User: The target is a TRAM domain-containing protein from Paracoccaceae.

Target sequence: MPFIAKTAPIPSLADEHIRIEERPMYGGRDIRVGSEVFLWSSETQGGVGLWGKGTVTAIDPGGPKPAITVRIDQRVNSGNFGLIEIAPHRDSTQDTPIVGLARKLYKHAHNKIAGLTNAEAELLQQNFE

Starting minibinder: GEEEEEDEEDEEEREEKKKYYTSLLKYLYKVLEKKLNSGKISERQYLIYYYGLLTFEDSVEYYGPDDDDFDEEGLDLARNILRLGQ

Predicted complex (target, then binder):
């Protein structure tokens, strides 16, 4: 199961790892070492939306916000894929990957760690080619 | 069914917080529009924060008075909107 982490903007180009402490939602509690994680920086906190993807290398469990360490495997190659592209779909009743992402990221205001369907992950993956 | 008892003080506190955020949101929407109209921010910045406000507004209906993450995100959003365009 792939995952997405929405958090405040953190990394410099030199950073090889990022530590994330956000509430698990939408199946995010199932995240484990070895999980694939897409990295989303919160645009209202100065971020850019989708900026990278990586692999979980450590988890400090406990409490409502487990800390995960993610090795940054890849950064986006091109264009903006962020709030403006997906948030307009947050109230749609259609069963499509973009609606699923919009609900997970922008139905509620919280930063979070969420589980993804394969179709949602495939939509995000397109930004790395 | 089995219903959980809700503390009367928690319900009153939730209503006061909702009133506070409703007023804050009205103000922040106006601030954001004024910054767009005066040229201090771009249309893209406006849309980003406009959807941020919509998302937070929807969350007001679903979160209680003791949700620290909700309050922190509301304060961050307000602070960031006020700092736009300086």

Reply: All structures and effects here come from a prediction model, with no binding measurements behind them.

User: What happens with N to A at position 37 and G to A at position 52 of the binder?

Reply: N37 has no steady target contact, and G52 grazes the target's T44. Predicted affinity falls. A52 brushes T44 and L83, while the binder's Y49 loses its hydrogen bond to T44's backbone. The added methyl may crowd this spot, though its effect is not isolated.

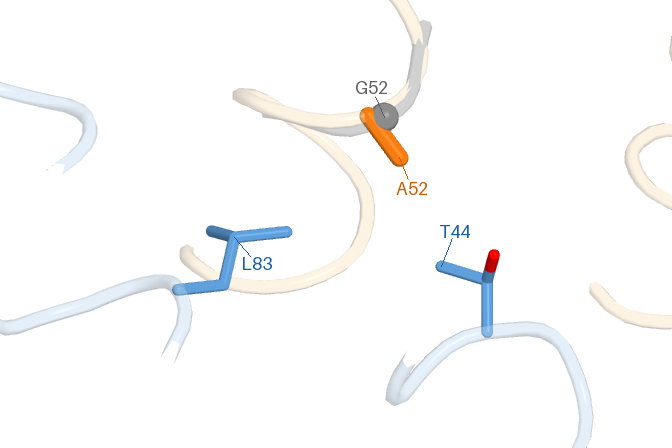
G to A at position 52 near the target's T44 and L83, with the old side chain gray, the new one orange and target residues blue. In every panel, a dashed line is a polar contact in that particular model; the description keeps to bonds found in a majority of the models.

User: How about I to K at position 48 and Y to M at position 49?

Reply: I48 rests against the target's E43 and I84, and Y49 against T44. Predicted affinity decreases sharply. K48 adds a salt bridge to E43, but M49 leaves T44. The new charge pair probably cannot make up for the lost ring.

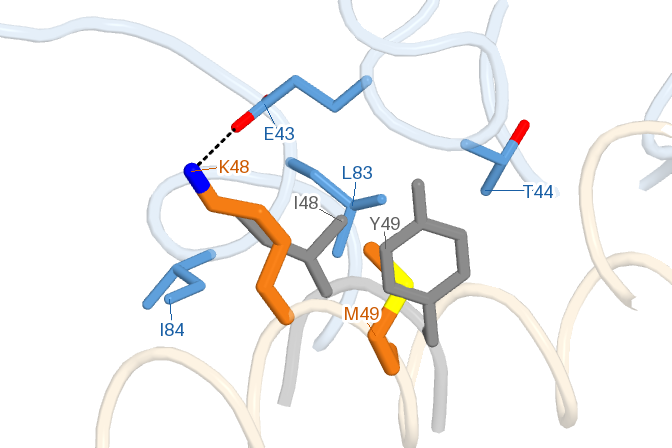
I to K at position 48 and Y to M at position 49, with the target's E43, T44, L83 and I84.

User: And D to Y at position 76 with L to P at position 77?

Reply: D76 hydrogen-bonds to the target's Q45, and L77 touches T44. This variant is less likely to bind, by the model. Both replacements reach the same partners, but the hydrogen bond disappears, and proline may distort the binder's third helix.

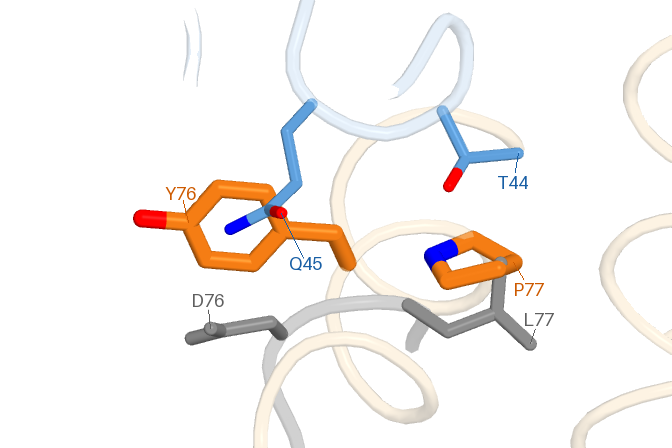
D to Y at position 76 and L to P at position 77, beside the target's T44 and Q45.

User: What about S to T at position 59 and E to T at position 73?

Reply: S59 hydrogen-bonds to the backbone of the target's A109, and E73 to that of H110 and N111. Predicted affinity rises, making this the working design. T59 keeps its bond, while T73 only skims H110. The contacts do not explain the gain.

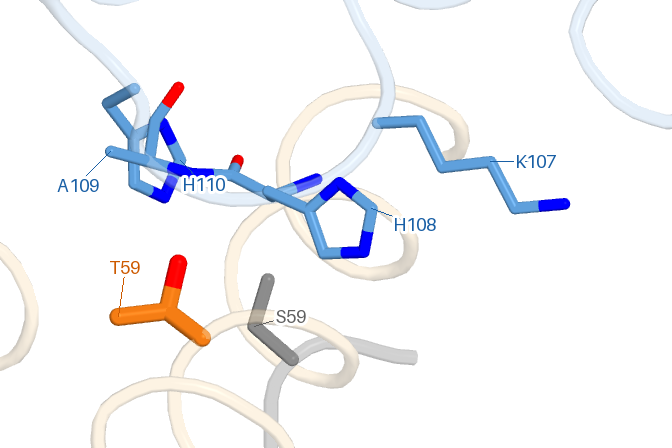
S to T at position 59, with the target's K107, H108, A109 and H110.

User: Next, Y to F at position 62 and L to F at position 77?

Reply: Y62 lies against the target's H108, and L77 against T44. The predicted affinity drops steeply. Both phenylalanines keep those contacts, but the binder's D67 loses a salt bridge to the target's R23. Extra bulk at 77 may shift the fit, or the tyrosine hydroxyl may be missed.

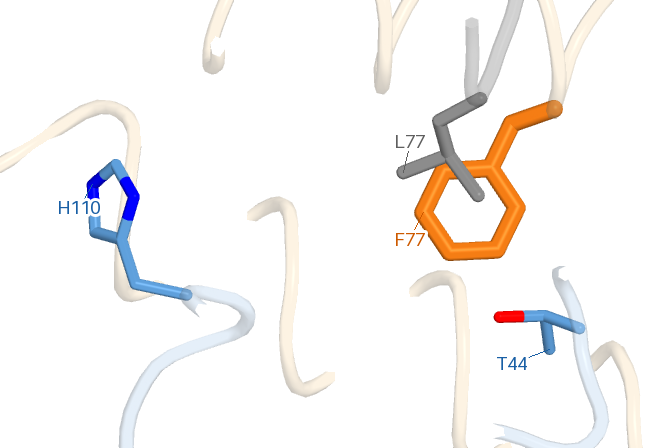
L to F at position 77, near the target's T44 and H110.

User: What does L to I at position 47 do alongside Y to F at position 49?

Reply: L47 touches the target's I84, and Y49 both contacts T44 and hydrogen-bonds to its backbone. Predicted affinity increases, and both substitutions join the working design. I47 lightly meets L83 and I84, F49 stays on T44, and the binder's D58 gains a salt bridge to the target's K107. The hydroxyl at 49 appears dispensable.

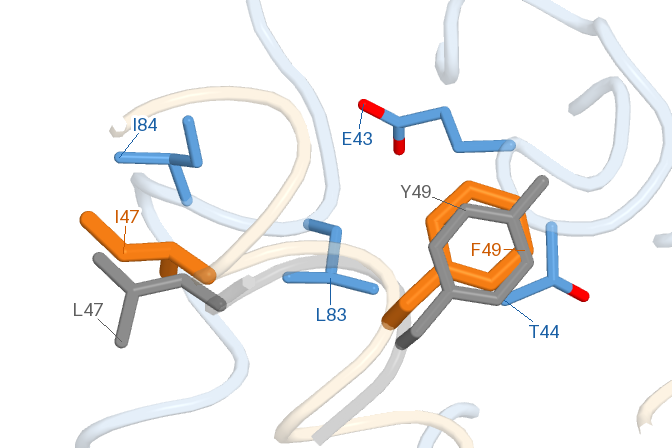
L to I at position 47 and Y to F at position 49, with the target's E43, T44, L83 and I84.

User: And Y to D at position 62 with T to L at position 73?

Reply: Y62 now has no steady contact, while T73 touches the target's A109. By the model, this variant is more likely to bind, so it becomes the working design. D62 hydrogen-bonds to the target's H108, and L73 spans A109 and H110. Either the polar bond or leucine's broader nonpolar surface could be responsible.

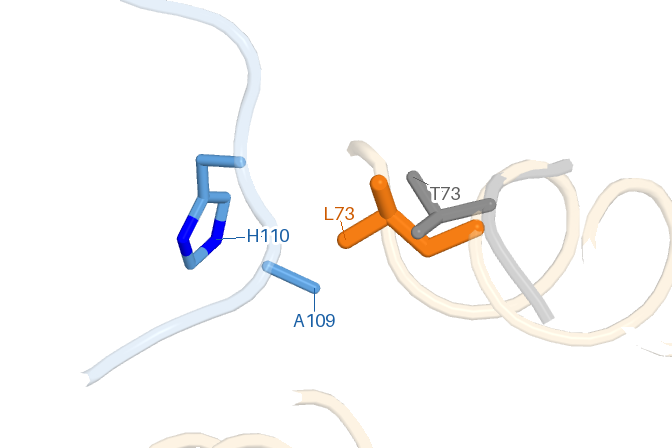
T to L at position 73, beside the target's A109 and H110.

User: How do R to S at position 44 and F to I at position 49 fare?

Reply: The binder's R44 leans on the target's I84, and F49 on the target's T44. There is a large fall in predicted affinity. Neither replacement holds a steady contact, probably because both are too short.

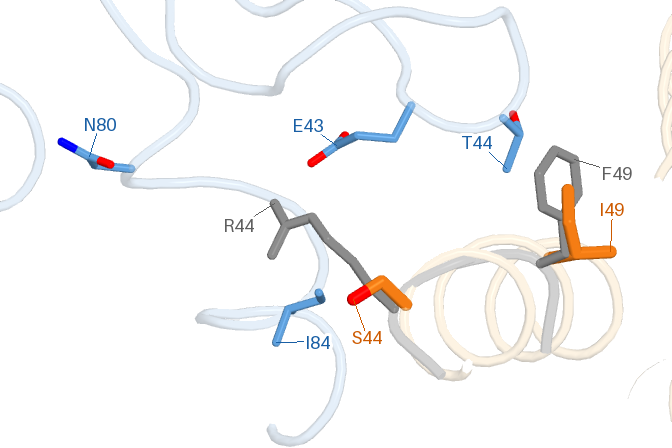
R to S at position 44 and F to I at position 49, with the target's E43, T44, N80 and I84.

User: What about L to Q at position 54 and Y to A at position 63?

Reply: L54's backbone hydrogen-bonds to the target's R90, and Y63 sits against H108 and H110. Predicted affinity decreases. Q54 only grazes R90, and A63 loses both histidines, plausibly because a methyl cannot replace a broad ring.

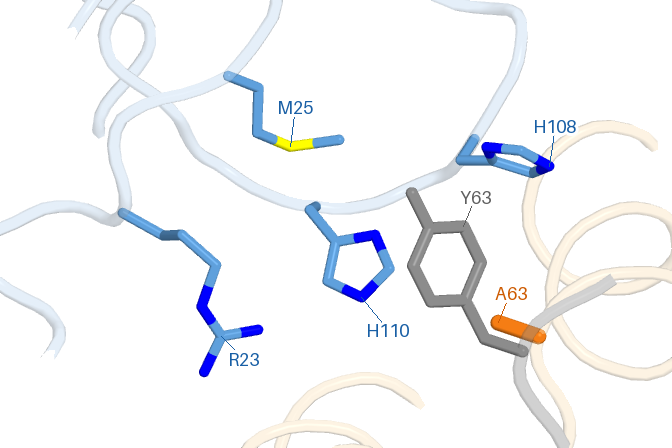
Y to A at position 63, with the target's R23, M25, H108 and H110.

User: Suppose we take R to K at position 44 and I to L at position 47?

Reply: Both original residues touch the target's I84. Predicted affinity is essentially unchanged, and the working design stays. K44 and L47 preserve that contact, suggesting that similar carbon chains serve about equally well.

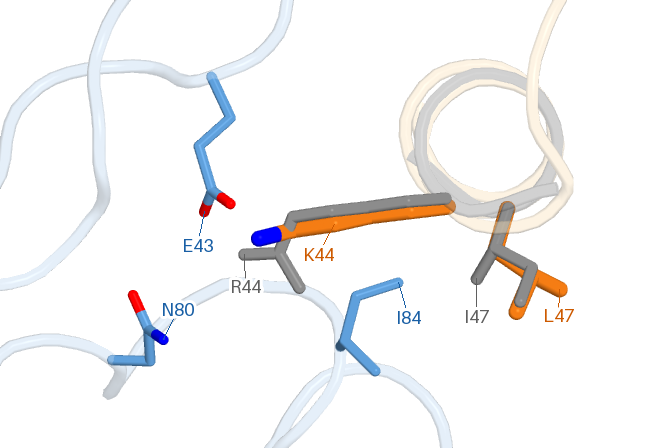
R to K at position 44 and I to L at position 47, near the target's E43, N80 and I84.

User: And G to D at position 52 with D to M at position 58?

Reply: G52 brushes the target's T44, while D58 forms salt bridges with R90 and K107, close to the like-charged D91. The model rates this variant less likely to bind. D52 hydrogen-bonds to T44, but neutral M58 merely touches K107. Lost charge pairing, crowding at 52, or both may be the cause.

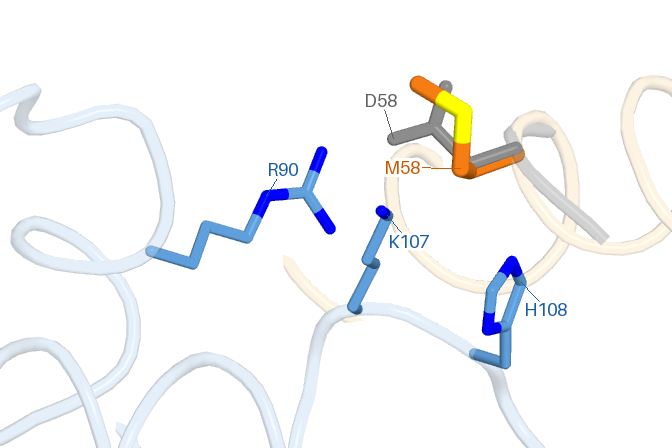
D to M at position 58, with the target's R90, K107 and H108.

User: What follows from T to R at position 55 and D to W at position 67?

Reply: T55 hydrogen-bonds to the backbone of the target's Y106 and contacts H108 and A109. D67 pairs with the target's R23 and hydrogen-bonds to H110. Predicted affinity falls a long way. R55 trades its bond for one to T44 and approaches the target's positive K6, while W67 keeps H110 but loses the salt bridge. Both changes probably worsen the charge match.

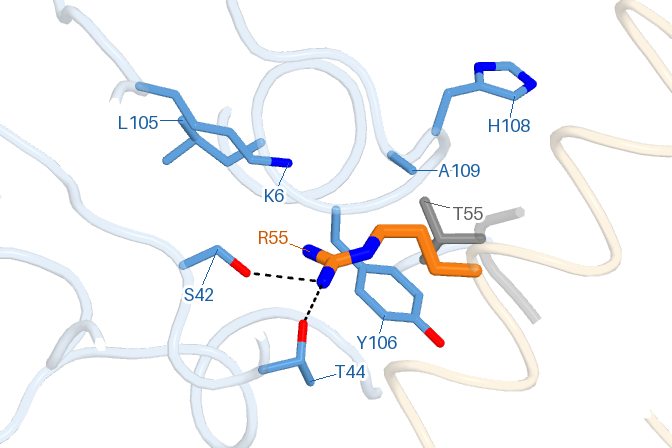
T to R at position 55, among the target's K6, S42, T44, Y106, H108 and A109.

User: How about T to D at position 59 and L to F at position 73?

Reply: T59 bonds to the backbone of the target's A109, and L73 covers A109 and H110. A large decrease in predicted affinity follows. D59 adds a hydrogen bond to H108, and F73 swaps H110 for Q45. The binder's T55 loses its Y106 bond and D58 its K107 salt bridge, suggesting a displaced second helix.

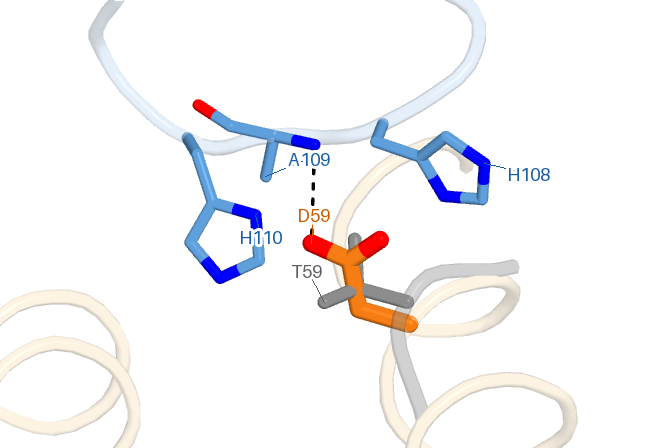
T to D at position 59, beside the target's H108, A109 and H110.

User: And I to L at position 48 with D to S at position 69?

Reply: I48 contacts the target's E43, L83 and I84, while D69 forms salt bridges with R23 and K65. Predicted affinity falls. L48 shifts to E43 and T44, leaving the hydrophobic pair, and uncharged S69 only skims H110. Either loss could account for it.

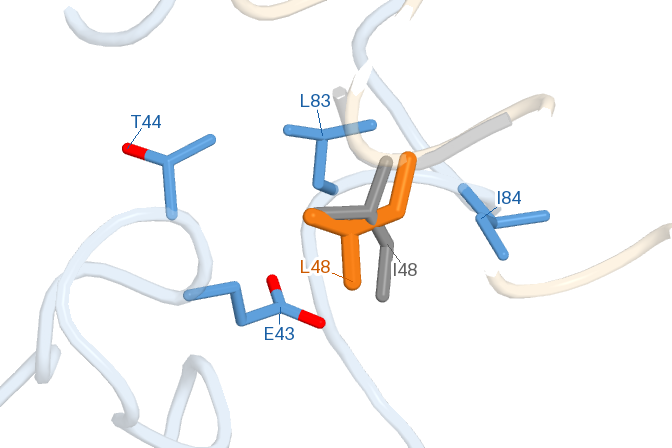
I to L at position 48, with the target's E43, T44, L83 and I84.

User: What about Y to L at position 51 and L to M at position 73?

Reply: Y51 stretches across the target's L83, A87, P88 and R90, and L73 meets A109 and H110. Binding becomes less likely, by the model. M73 keeps its partners, but L51 reaches only L83, so the missing ring is the likelier cause.

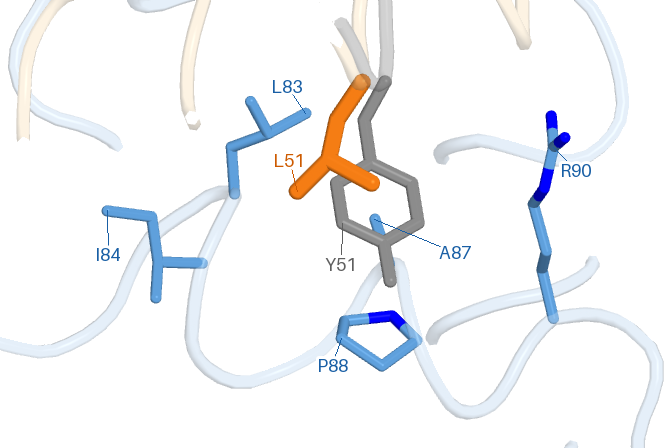
Y to L at position 51, with the target's L83, I84, A87, P88 and R90.

User: And Y to F at position 51 with T to Y at position 59?

Reply: Y51 covers that same target patch, and T59 bonds to the backbone of the target's A109. Predicted affinity decreases greatly. F51 retains the patch, whereas Y59 moves to H110, and the binder's T55 loses its Y106 bond. Bulk at 59 is the main suspect, though the substitutions are not separated.

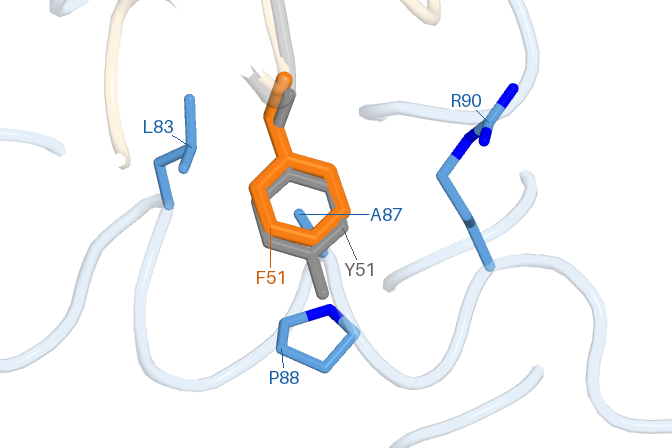
Y to F at position 51, against the target's L83, A87, P88 and R90.

User: Which design is best overall?

Reply: The working design, carrying I47, F49, T59, D62 and L73, is far more likely to bind than the start, by the model, and its predicted interface is confident.

Final sequence: GEEEEEDEEDEEEREEKKKYYTSLLKYLYKVLEKKLNSGKISERQYIIFYYGLLTFEDTVEDYGPDDDDFDELGLDLARNILRLGQ

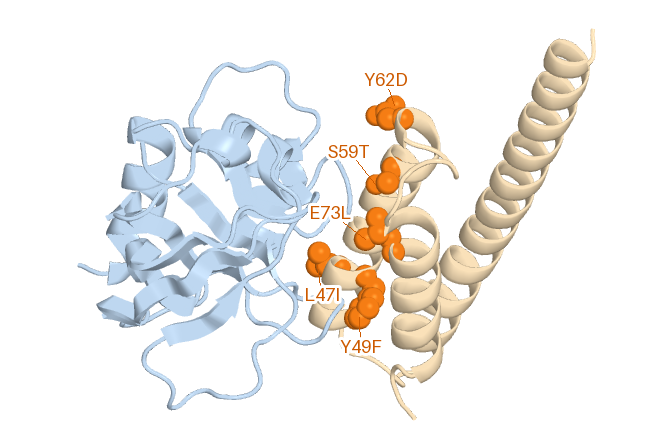
The final complex, with the target pale blue, the binder pale orange and side chains differing from the start as orange spheres.

User: What does this target want from a binder?

Reply: Because substitutions come in pairs, individual preferences are inferences. Along the binder's second helix, the predictions favor a long side chain at 44, leucine or isoleucine at 47, isoleucine at 48 and an aromatic ring at 51, together covering the target's L83 to R90 stretch. Another ring at 49 suits the target's T44, with glycine leaving room at 52.

For the target's Y106 to H110 stretch, they favor small hydroxyl side chains at binder positions 55 and 59 to bond with the backbone, aspartate at 62, tyrosine at 63 and leucine at 73. Acidic residues at 58, 67 and 69 match the target's R90, K107, R23 and K65, while the binder's D76 and L77 meet the target's Q45 and T44.

The predictions argue against bulk or charge at 55 and 59, proline or phenylalanine at 77, losing the rings at 49, 51 and 63, and giving up the salt bridges.